# A helical minibinder against a DUF4176 protein

A tyrosine sits on a loop of the target, a DUF4176 domain-containing protein from the Terrabacteria group, beside strands bearing leucine and phenylalanine side chains. The starting design, an 83-residue minibinder, laid its third helix across this site, with its fourth helix alongside.

Target sequence: MYKNLLPIGSVVLLKGGKQRVMITGRVLTRAGDPIVYDYAGCRFPQGIGADNTLFFNRDLVDRVFFLGLQDEEELAYEKYLAGIDHVEMKDGRLVPVMINK

Starting binder: SRAEEIANRMFEAAVNGDEEEYLKLLKEAKKILSVKEVRKFFADIMSRIELKGMDDPGFTKKEVKKAKKIVQKAAREFEKENQ

Predicted complex (target, then binder):
């Protein structure tokens, strides 16, 4: 269940971490790895680069320094994510399973 | 908590490249945790390894790869046991 995920562009500090992280993706896996995470992020302020992407779940977030843009499009996407019950791996692809009414 | 203590020790074992100690600690974790909670341990430890790789210049890319391999191998074996 992916209700109330932080928007992309949010800047956070993770538990036990020293360098801040900017959230760049939500509800995804590492390449070739079926484990689904709430977030992917990169070093702040350096940004995306070789070998600087990390994957983490919401309970590893210690502090939020900046909340990313939440315009109409982002809020609609948050609503879509909130409707996902869980994610399954089928034929090498992530397939969301939606919450039944 | 005891679960957090075990998780921290598993993380330390992985970053030290100590597969034997990692697996010993995993055996202890399985006595008190559900399958779902053990899967969460694997996910969180992987995240912490990557974070250490970002924060600690003394923890090399080679060491990150070795640590992640220990966790991923153990996770694959765990899934065979429980699925």
């Amino acid at each position: 269940m992916y209700k109330n995920l932080l928007p992309i562009g949010s800047v956070v500090l993770l538990k036990g971490g020293k360098q801040r992280v900017m959230i760049t993706g939500r509800v995804l896996t590492r390449a070739g790895d079926p484990i689904v995470y709430d977030y992917a992020g990169c070093r702040f302020p350096q940004g995306i680069g070789a070998d600087n992407t990390l994957f983490f779940n919401r309970d590893l977030v210690d502090r939020v320094f900046f909340l990313g843009l939440q315009d109409e499009e982002e809020l609609a996407y948050e609503k879509y994510l909130a409707g996902i019950d869980h994610v399954e791996m089928k034929d090498g692809r992530l397939v969301p399973v939606m919450i039944n009414k | 908590s005891r679960a957090e203590e075990i998780a921290n020790r598993m993380f330390e074992a992985a970053v030290n490249g100590d597969e034997e100690e990692y697996l010993k600690l995993l055996k202890e974790a399985k006595k008190i945790l559900s399958v779902k909670e053990v899967r969460k341990f694997f996910a969180d430890i992987m995240s912490r390894i990557e974070l250490k790789g970002m924060d600690d210049p003394g923890f090399t890319k080679k060491e990150v790869k070795k640590a992640k391999k220990i966790v991923q191998k153990a996770a694959r074996e765990f899934e065979k046991e429980n699925q």

Every structure here, and every gain, loss or tie, was computed rather than measured. Each round mutated the running best, and all mutations were in the binder.

## The middle of helix 3

Round 1 combined L51→S, K61→E and Q72→N. L51 had rested against the target's L14 and G17, K61 had formed a salt bridge with target D51, and Q72 had grazed target D33. Predicted binding deteriorated, so the starting design stayed. Serine hardly reached the target, and E61 set one negative charge beside another. Either change could have been costly.

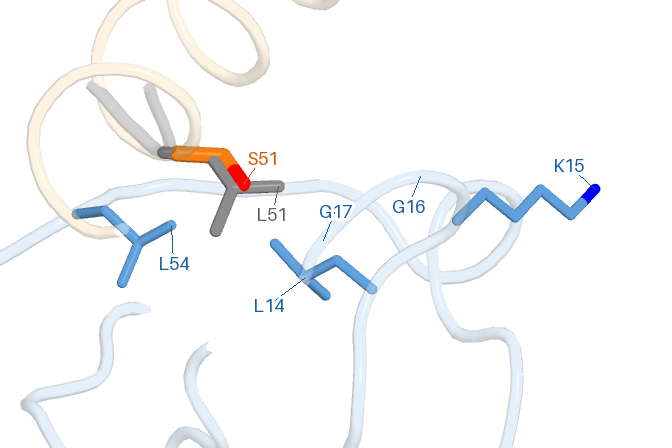
L51→S near target L14, G17 and L54, with the old side chain gray, the new one orange and the target's residues blue. In every panel, a dashed line is a polar contact in that particular model; the text counts only contacts that most of the models share.

Round 2 made D44→S, S47→G, E50→Q and K68→M. D44 and K68 had each faced a like charge, the target's D59 and R30 respectively. S47 and E50 had hydrogen-bonded to the backbone of target F55, and E50 had also paired with R30. In predicted binding this was an improvement, and all four mutations entered the running best.

S44 now hydrogen-bonded to D59, while Q50 kept the backbone bond and held R30 through a neutral hydrogen bond. G47 and M68 made only faint contact. The binder's K36 gained a salt bridge to target D85 as K40 lost its bridge to D59. Relief of both repulsions plausibly helped, though no mutation was tested alone.

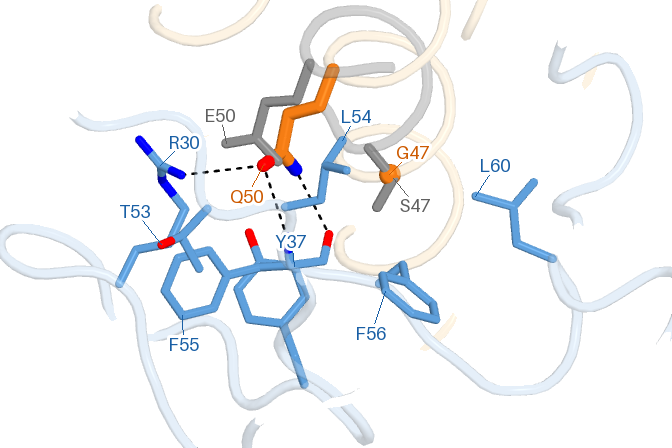
E50→Q and S47→G near target R30, L54, F55 and F56.

Round 3 tried A43→P, L51→D and M68→P. A43 had lain against the target's tyrosine, Y37, L51 against target L14 and G17, and M68 at the edge of target R30. Predicted engagement waned sharply, and no reliable binding position emerged. Proline lacks the amide hydrogen a helix needs, so both contacting helices may have suffered.

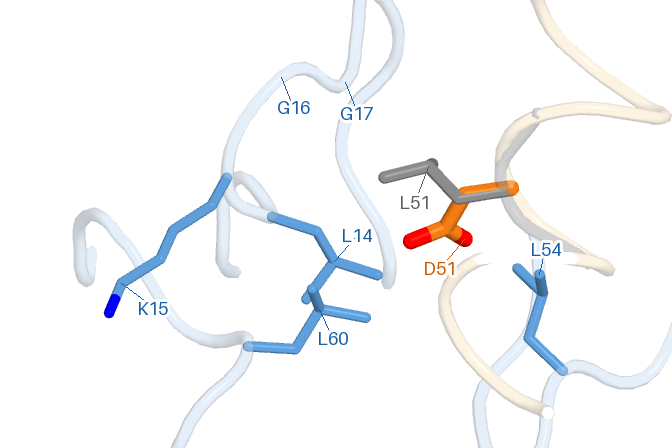
L51→D, overlaid on the earlier pose, near target L14, G17 and L54.

## Around the target's Y37 and F55

Round 4 brought K36→R, K40→H, A43→W and D55→T. K36 had paired with target D85, K40 had brushed N57, A43 had met Y37, and D55 had hydrogen-bonded to the backbone of K18. The variant was predicted to reduce binding greatly and could not be placed with confidence. Tryptophan may have been too bulky for a spot that alanine already bridged.

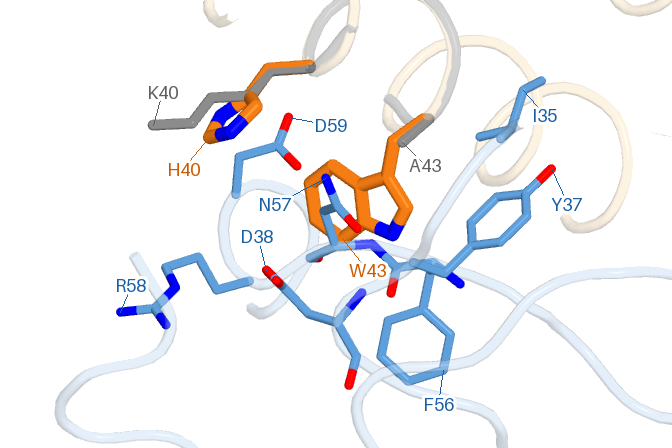
A43→W and K40→H, overlaid on the earlier pose, near target Y37, N57 and D59.

Round 5 made F42→I, A43→L, M54→E and E79→V. The old residues had touched, in order, the target's I35, Y37, R43 with L54, and P34. The variant showed far poorer predicted binding, with no dependable pose. Crowding at position 43 was again a candidate, as was a new charge beside the target's L54.

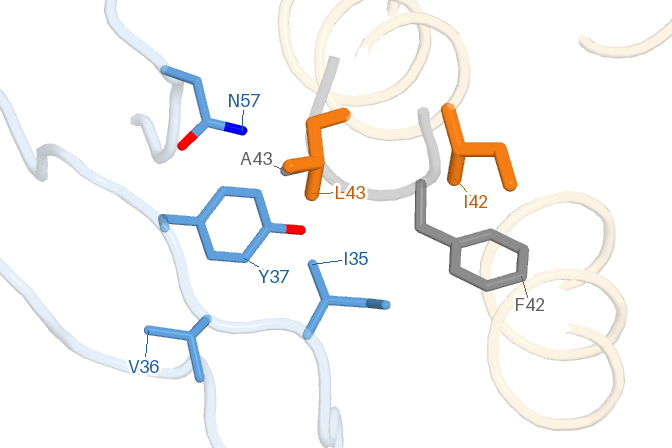
A43→L and F42→I near target I35, Y37 and N57.

Round 6 combined G47→D, Q50→V and Q72→I. G47 had skimmed the target's F55, F56 and L60. Q50 had hydrogen-bonded to target R30 and F55, and Q72 to target D33. Predicted binding deteriorated severely, leaving the pose uncertain. Neither valine nor isoleucine can make those side-chain bonds, and aspartate probably suited the hydrophobic surface poorly.

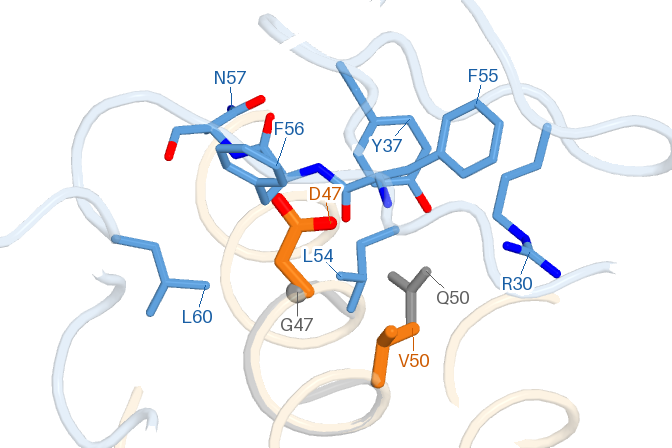
Q50→V and G47→D, overlaid on the earlier pose, near target R30, F55 and F56.

## Helix 4 and the target's loop

Round 7 tried Q72→W, A75→D and E79→F. Q72 had bonded to target D33, A75 had nestled against P34 and I35, and E79 had leaned on P34. For predicted binding, this was a large step backward. W72 found the backbone of target G32, but F79 made no lasting contact. D75 bonded to the backbone of I35 while bringing its charge close to D33, a likely penalty.

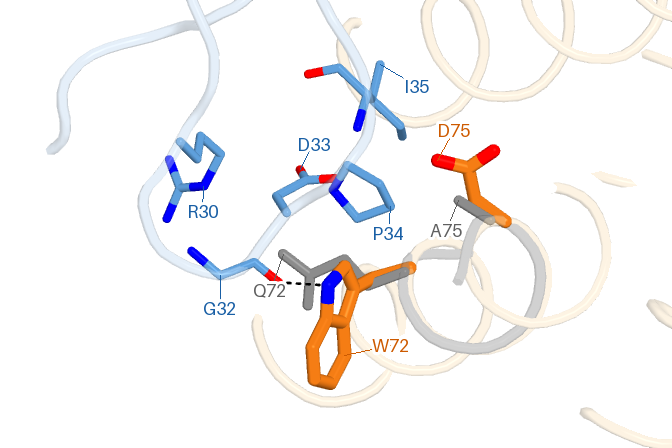
Q72→W and A75→D near target G32, D33, P34 and I35.

## Along the face of helix 3

Round 8 made K36→L, F42→I, L51→F and D55→E. These positions had contacted the target's D85, I35, L14 with G17, and K18, respectively. Modelled engagement fell steeply, and the binder had no convincing placement. Leucine could not keep the salt bridge, but without a trustworthy structure the cause stayed open.

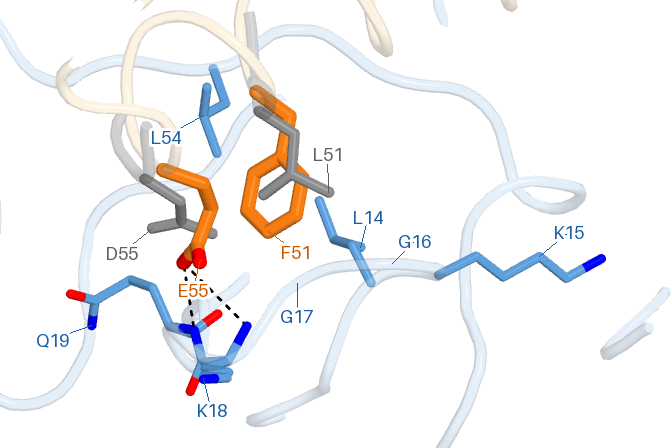
L51→F and D55→E near target L14, G17 and K18.

Round 9 combined K36→R, G47→M, R48→A and D55→T. K36 and D55 had held the target's D85 and K18, while G47 and R48 had both grazed target L60. The expected effect was a large reduction in binding, again without a credible pose. Methionine may have needed more room than glycine's position offered.

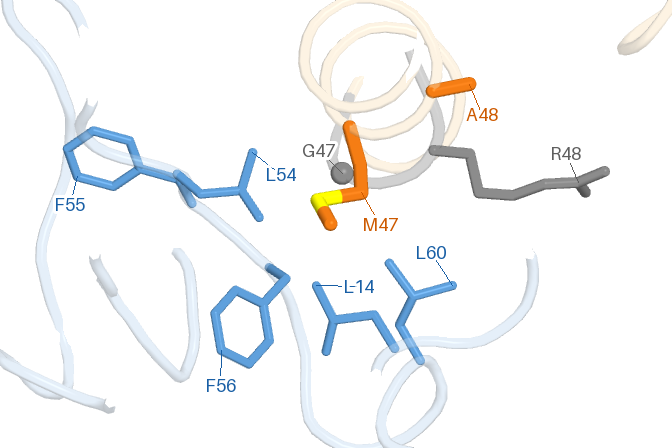
G47→M and R48→A near target F55, F56 and L60.

Round 10 brought A43→I, S44→Y, D55→W and E79→I. A43 and E79 had rested against target Y37 and P34, and S44 and D55 had hydrogen-bonded to target D59 and K18. The variant showed much poorer predicted binding and no settled position. Several side chains grew at once, which may have held the helix off the surface.

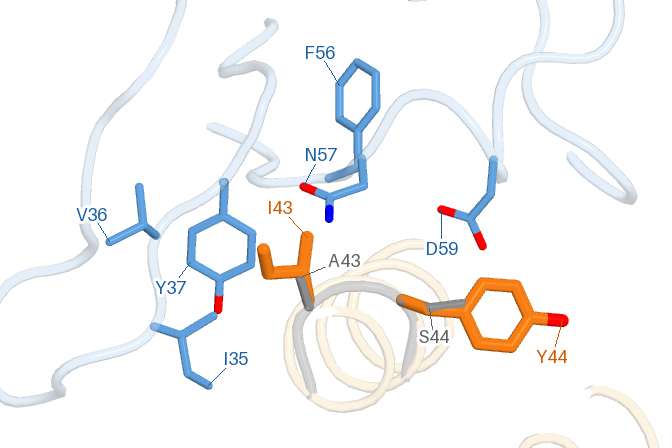
A43→I and S44→Y, overlaid on the earlier pose, near target Y37, N57 and D59.

Round 11 tried F42→Y, R48→A and L51→W. F42 had met target I35, R48 had brushed L60, and L51 had covered L14 and G17. Predicted binding deteriorated greatly. Yet Y42 kept its contact, and W51 spread onto the target's Q19, V21 and L60 and bonded to the backbone of K15. Binder D55 lost its close fit against K18, but the contacts did not explain so large a drop.

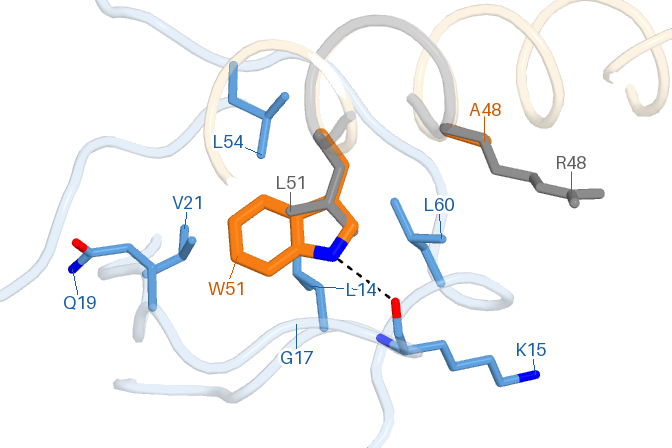
L51→W and R48→A near target L14, K15, Q19, V21 and L60.

Round 12 made F42→L, S44→F, L51→E and Q72→S. F42 and L51 had sat against the target's I35 and L14, and S44 and Q72 had bonded to its D59 and D33. In predicted binding this was neither a gain nor a loss, and the round 2 design stayed.

L42 loosened from I35, F44 lay against D59 and L60, and S72 took over the hydrogen bond to target R30 from Q50. E51 kept leucine's contacts, presumably through the hydrocarbon part of its side chain. Position 51 therefore did not seem to require a purely hydrophobic residue.

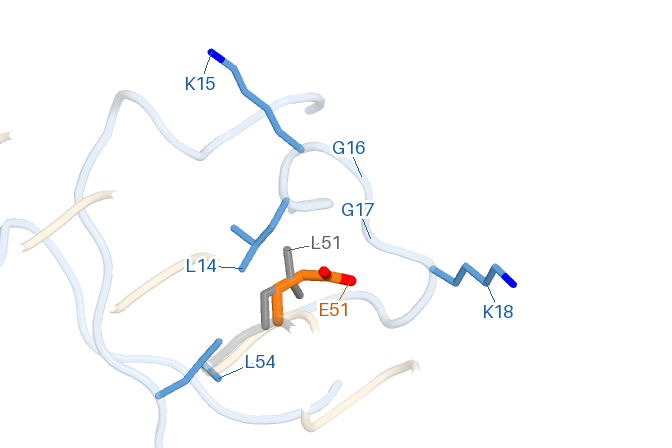
L51→E near target L14, G17 and K18.

## The ends of helix 3

Round 13 combined K36→N, M46→A and M54→Q. K36 had paired with target D85, M46 had touched Y37, and M54 had lain across R43 and L54. Predicted engagement intensified, and all three mutations were carried into the running best.

N36 hydrogen-bonded to both the side chain and backbone of D85 and touched target M1. Nearby, the binder's R39 and K40 settled against target H86 and M1. A46 still reached Y37, and Q54 kept L54. Shorter side chains at 36 and 46 may have let the helix sit more snugly, although helix 4 lost some contact with target P34.

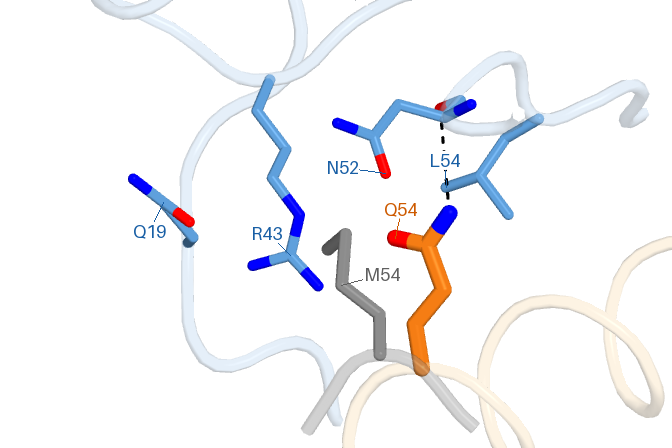
M54→Q near target R43 and L54.

Round 14 tried N36→E, Q54→M and M68→K. N36 had bonded to target D85, Q54 had touched L54, and M68 had skimmed R30, D33 and Y37. The variant was predicted to reduce binding. M54 regained target R43, but E36 lost the bonds to D85 and the neighboring contacts with M1 and H86 disappeared. K68 also put a positive charge back beside R30, probably adding to the cost.

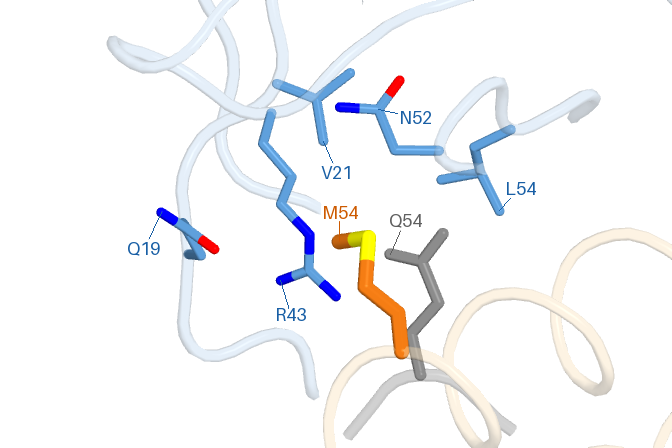
Q54→M near target R43 and L54.

Round 15 made R39→K, K40→R and Q50→E. R39 and K40 had rested against target H86 and M1, and Q50 had bonded to target R30 and F55. The variant showed poorer predicted binding. K39 lost steady contact, and R40 paired with target D38 but approached the positive R58. E50 formed a salt bridge with R30 while giving up F55, and N36 let go of D85. The new charge pairs apparently did not repay these losses.

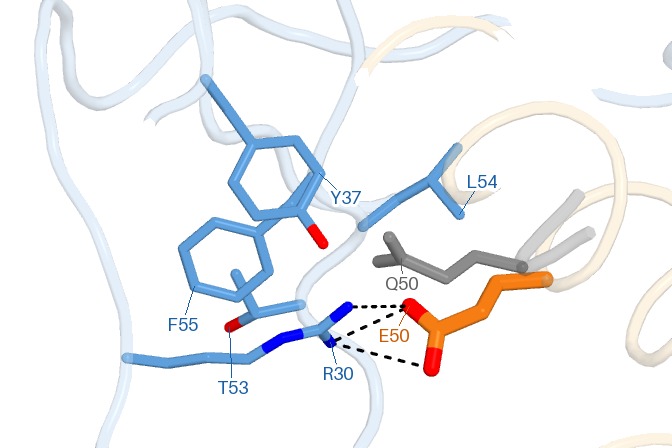
Q50→E near target R30, L54 and F55.

Round 16 brought K40→R, Q54→M and Q83→M. The old residues had touched the target's M1, L54 and, faintly, E88. Predicted binding deteriorated. M54 again reached target R43, while M83 found no stable partner. R40 again sat between target D38 and R58, and N36 again lost its bonds to D85. That repetition suggested that arginine at 40 disturbed this end of the interface.

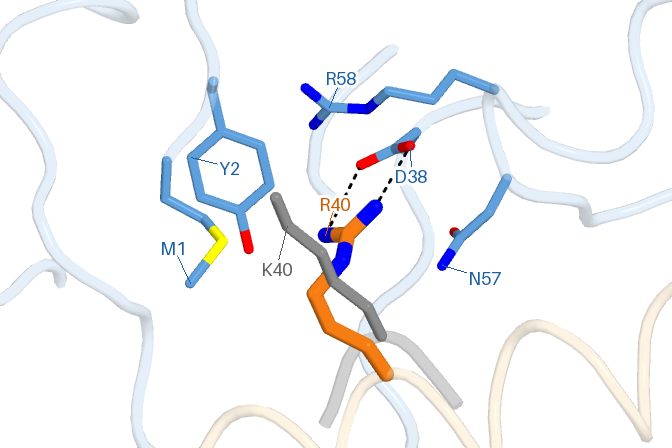
K40→R near target M1, D38 and R58.

## The whole interface

The best design overall came from round 13 and carried K36→N, D44→S, M46→A, S47→G, E50→Q, M54→Q and K68→M. It was predicted to bind far better than the start, with a confidently modelled interface.

Final binder: SRAEEIANRMFEAAVNGDEEEYLKLLKEAKKILSVNEVRKFFASIAGRIQLKGQDDPGFTKKEVKKAMKIVQKAAREFEKENQ

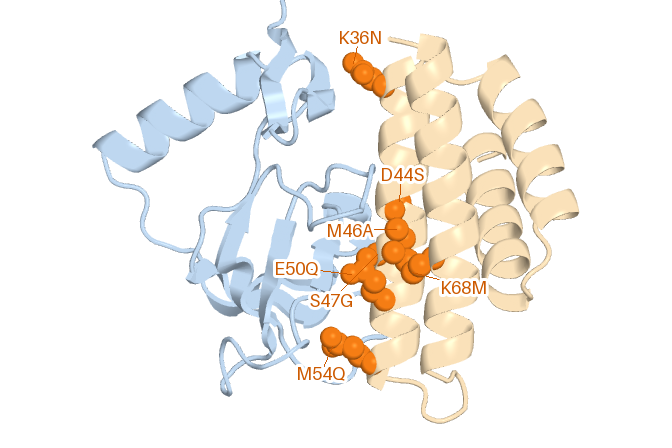
The final complex, with the target pale blue, the binder pale orange and side chains that differ from the start as orange spheres.

## What this target wants

The predictions favor a helix with small side chains at its center: alanines at 43 and 46 against the target's Y37, and glycine at 47. Around them, they favor neutral hydrogen bonders, with N36 at target D85, S44 at D59, and Q50 at R30 and the F55 backbone.

Binder R39 and K40 cover the target's H86 and M1, and F42 covers I35. Toward the helix's other end, L51 meets target L14 and G17, Q54 meets L54, and D55 holds the K18 backbone. On helix 4, Q72, A75 and R76 grip the target's loop from G32 to I35. Positions 44 and 51 showed some latitude, since phenylalanine and glutamate there were part of a tie.

The predictions disfavor like charges near the target's R30, D33, D51 and R58, prolines within the helices, and larger residues at 43 or 47. Because mutations always came in groups, these preferences are inferences from combinations. Extra contacts alone did not ensure better predicted binding, and variants that gained a salt bridge while losing the hydrogen bonds to the target's D85 fared worse.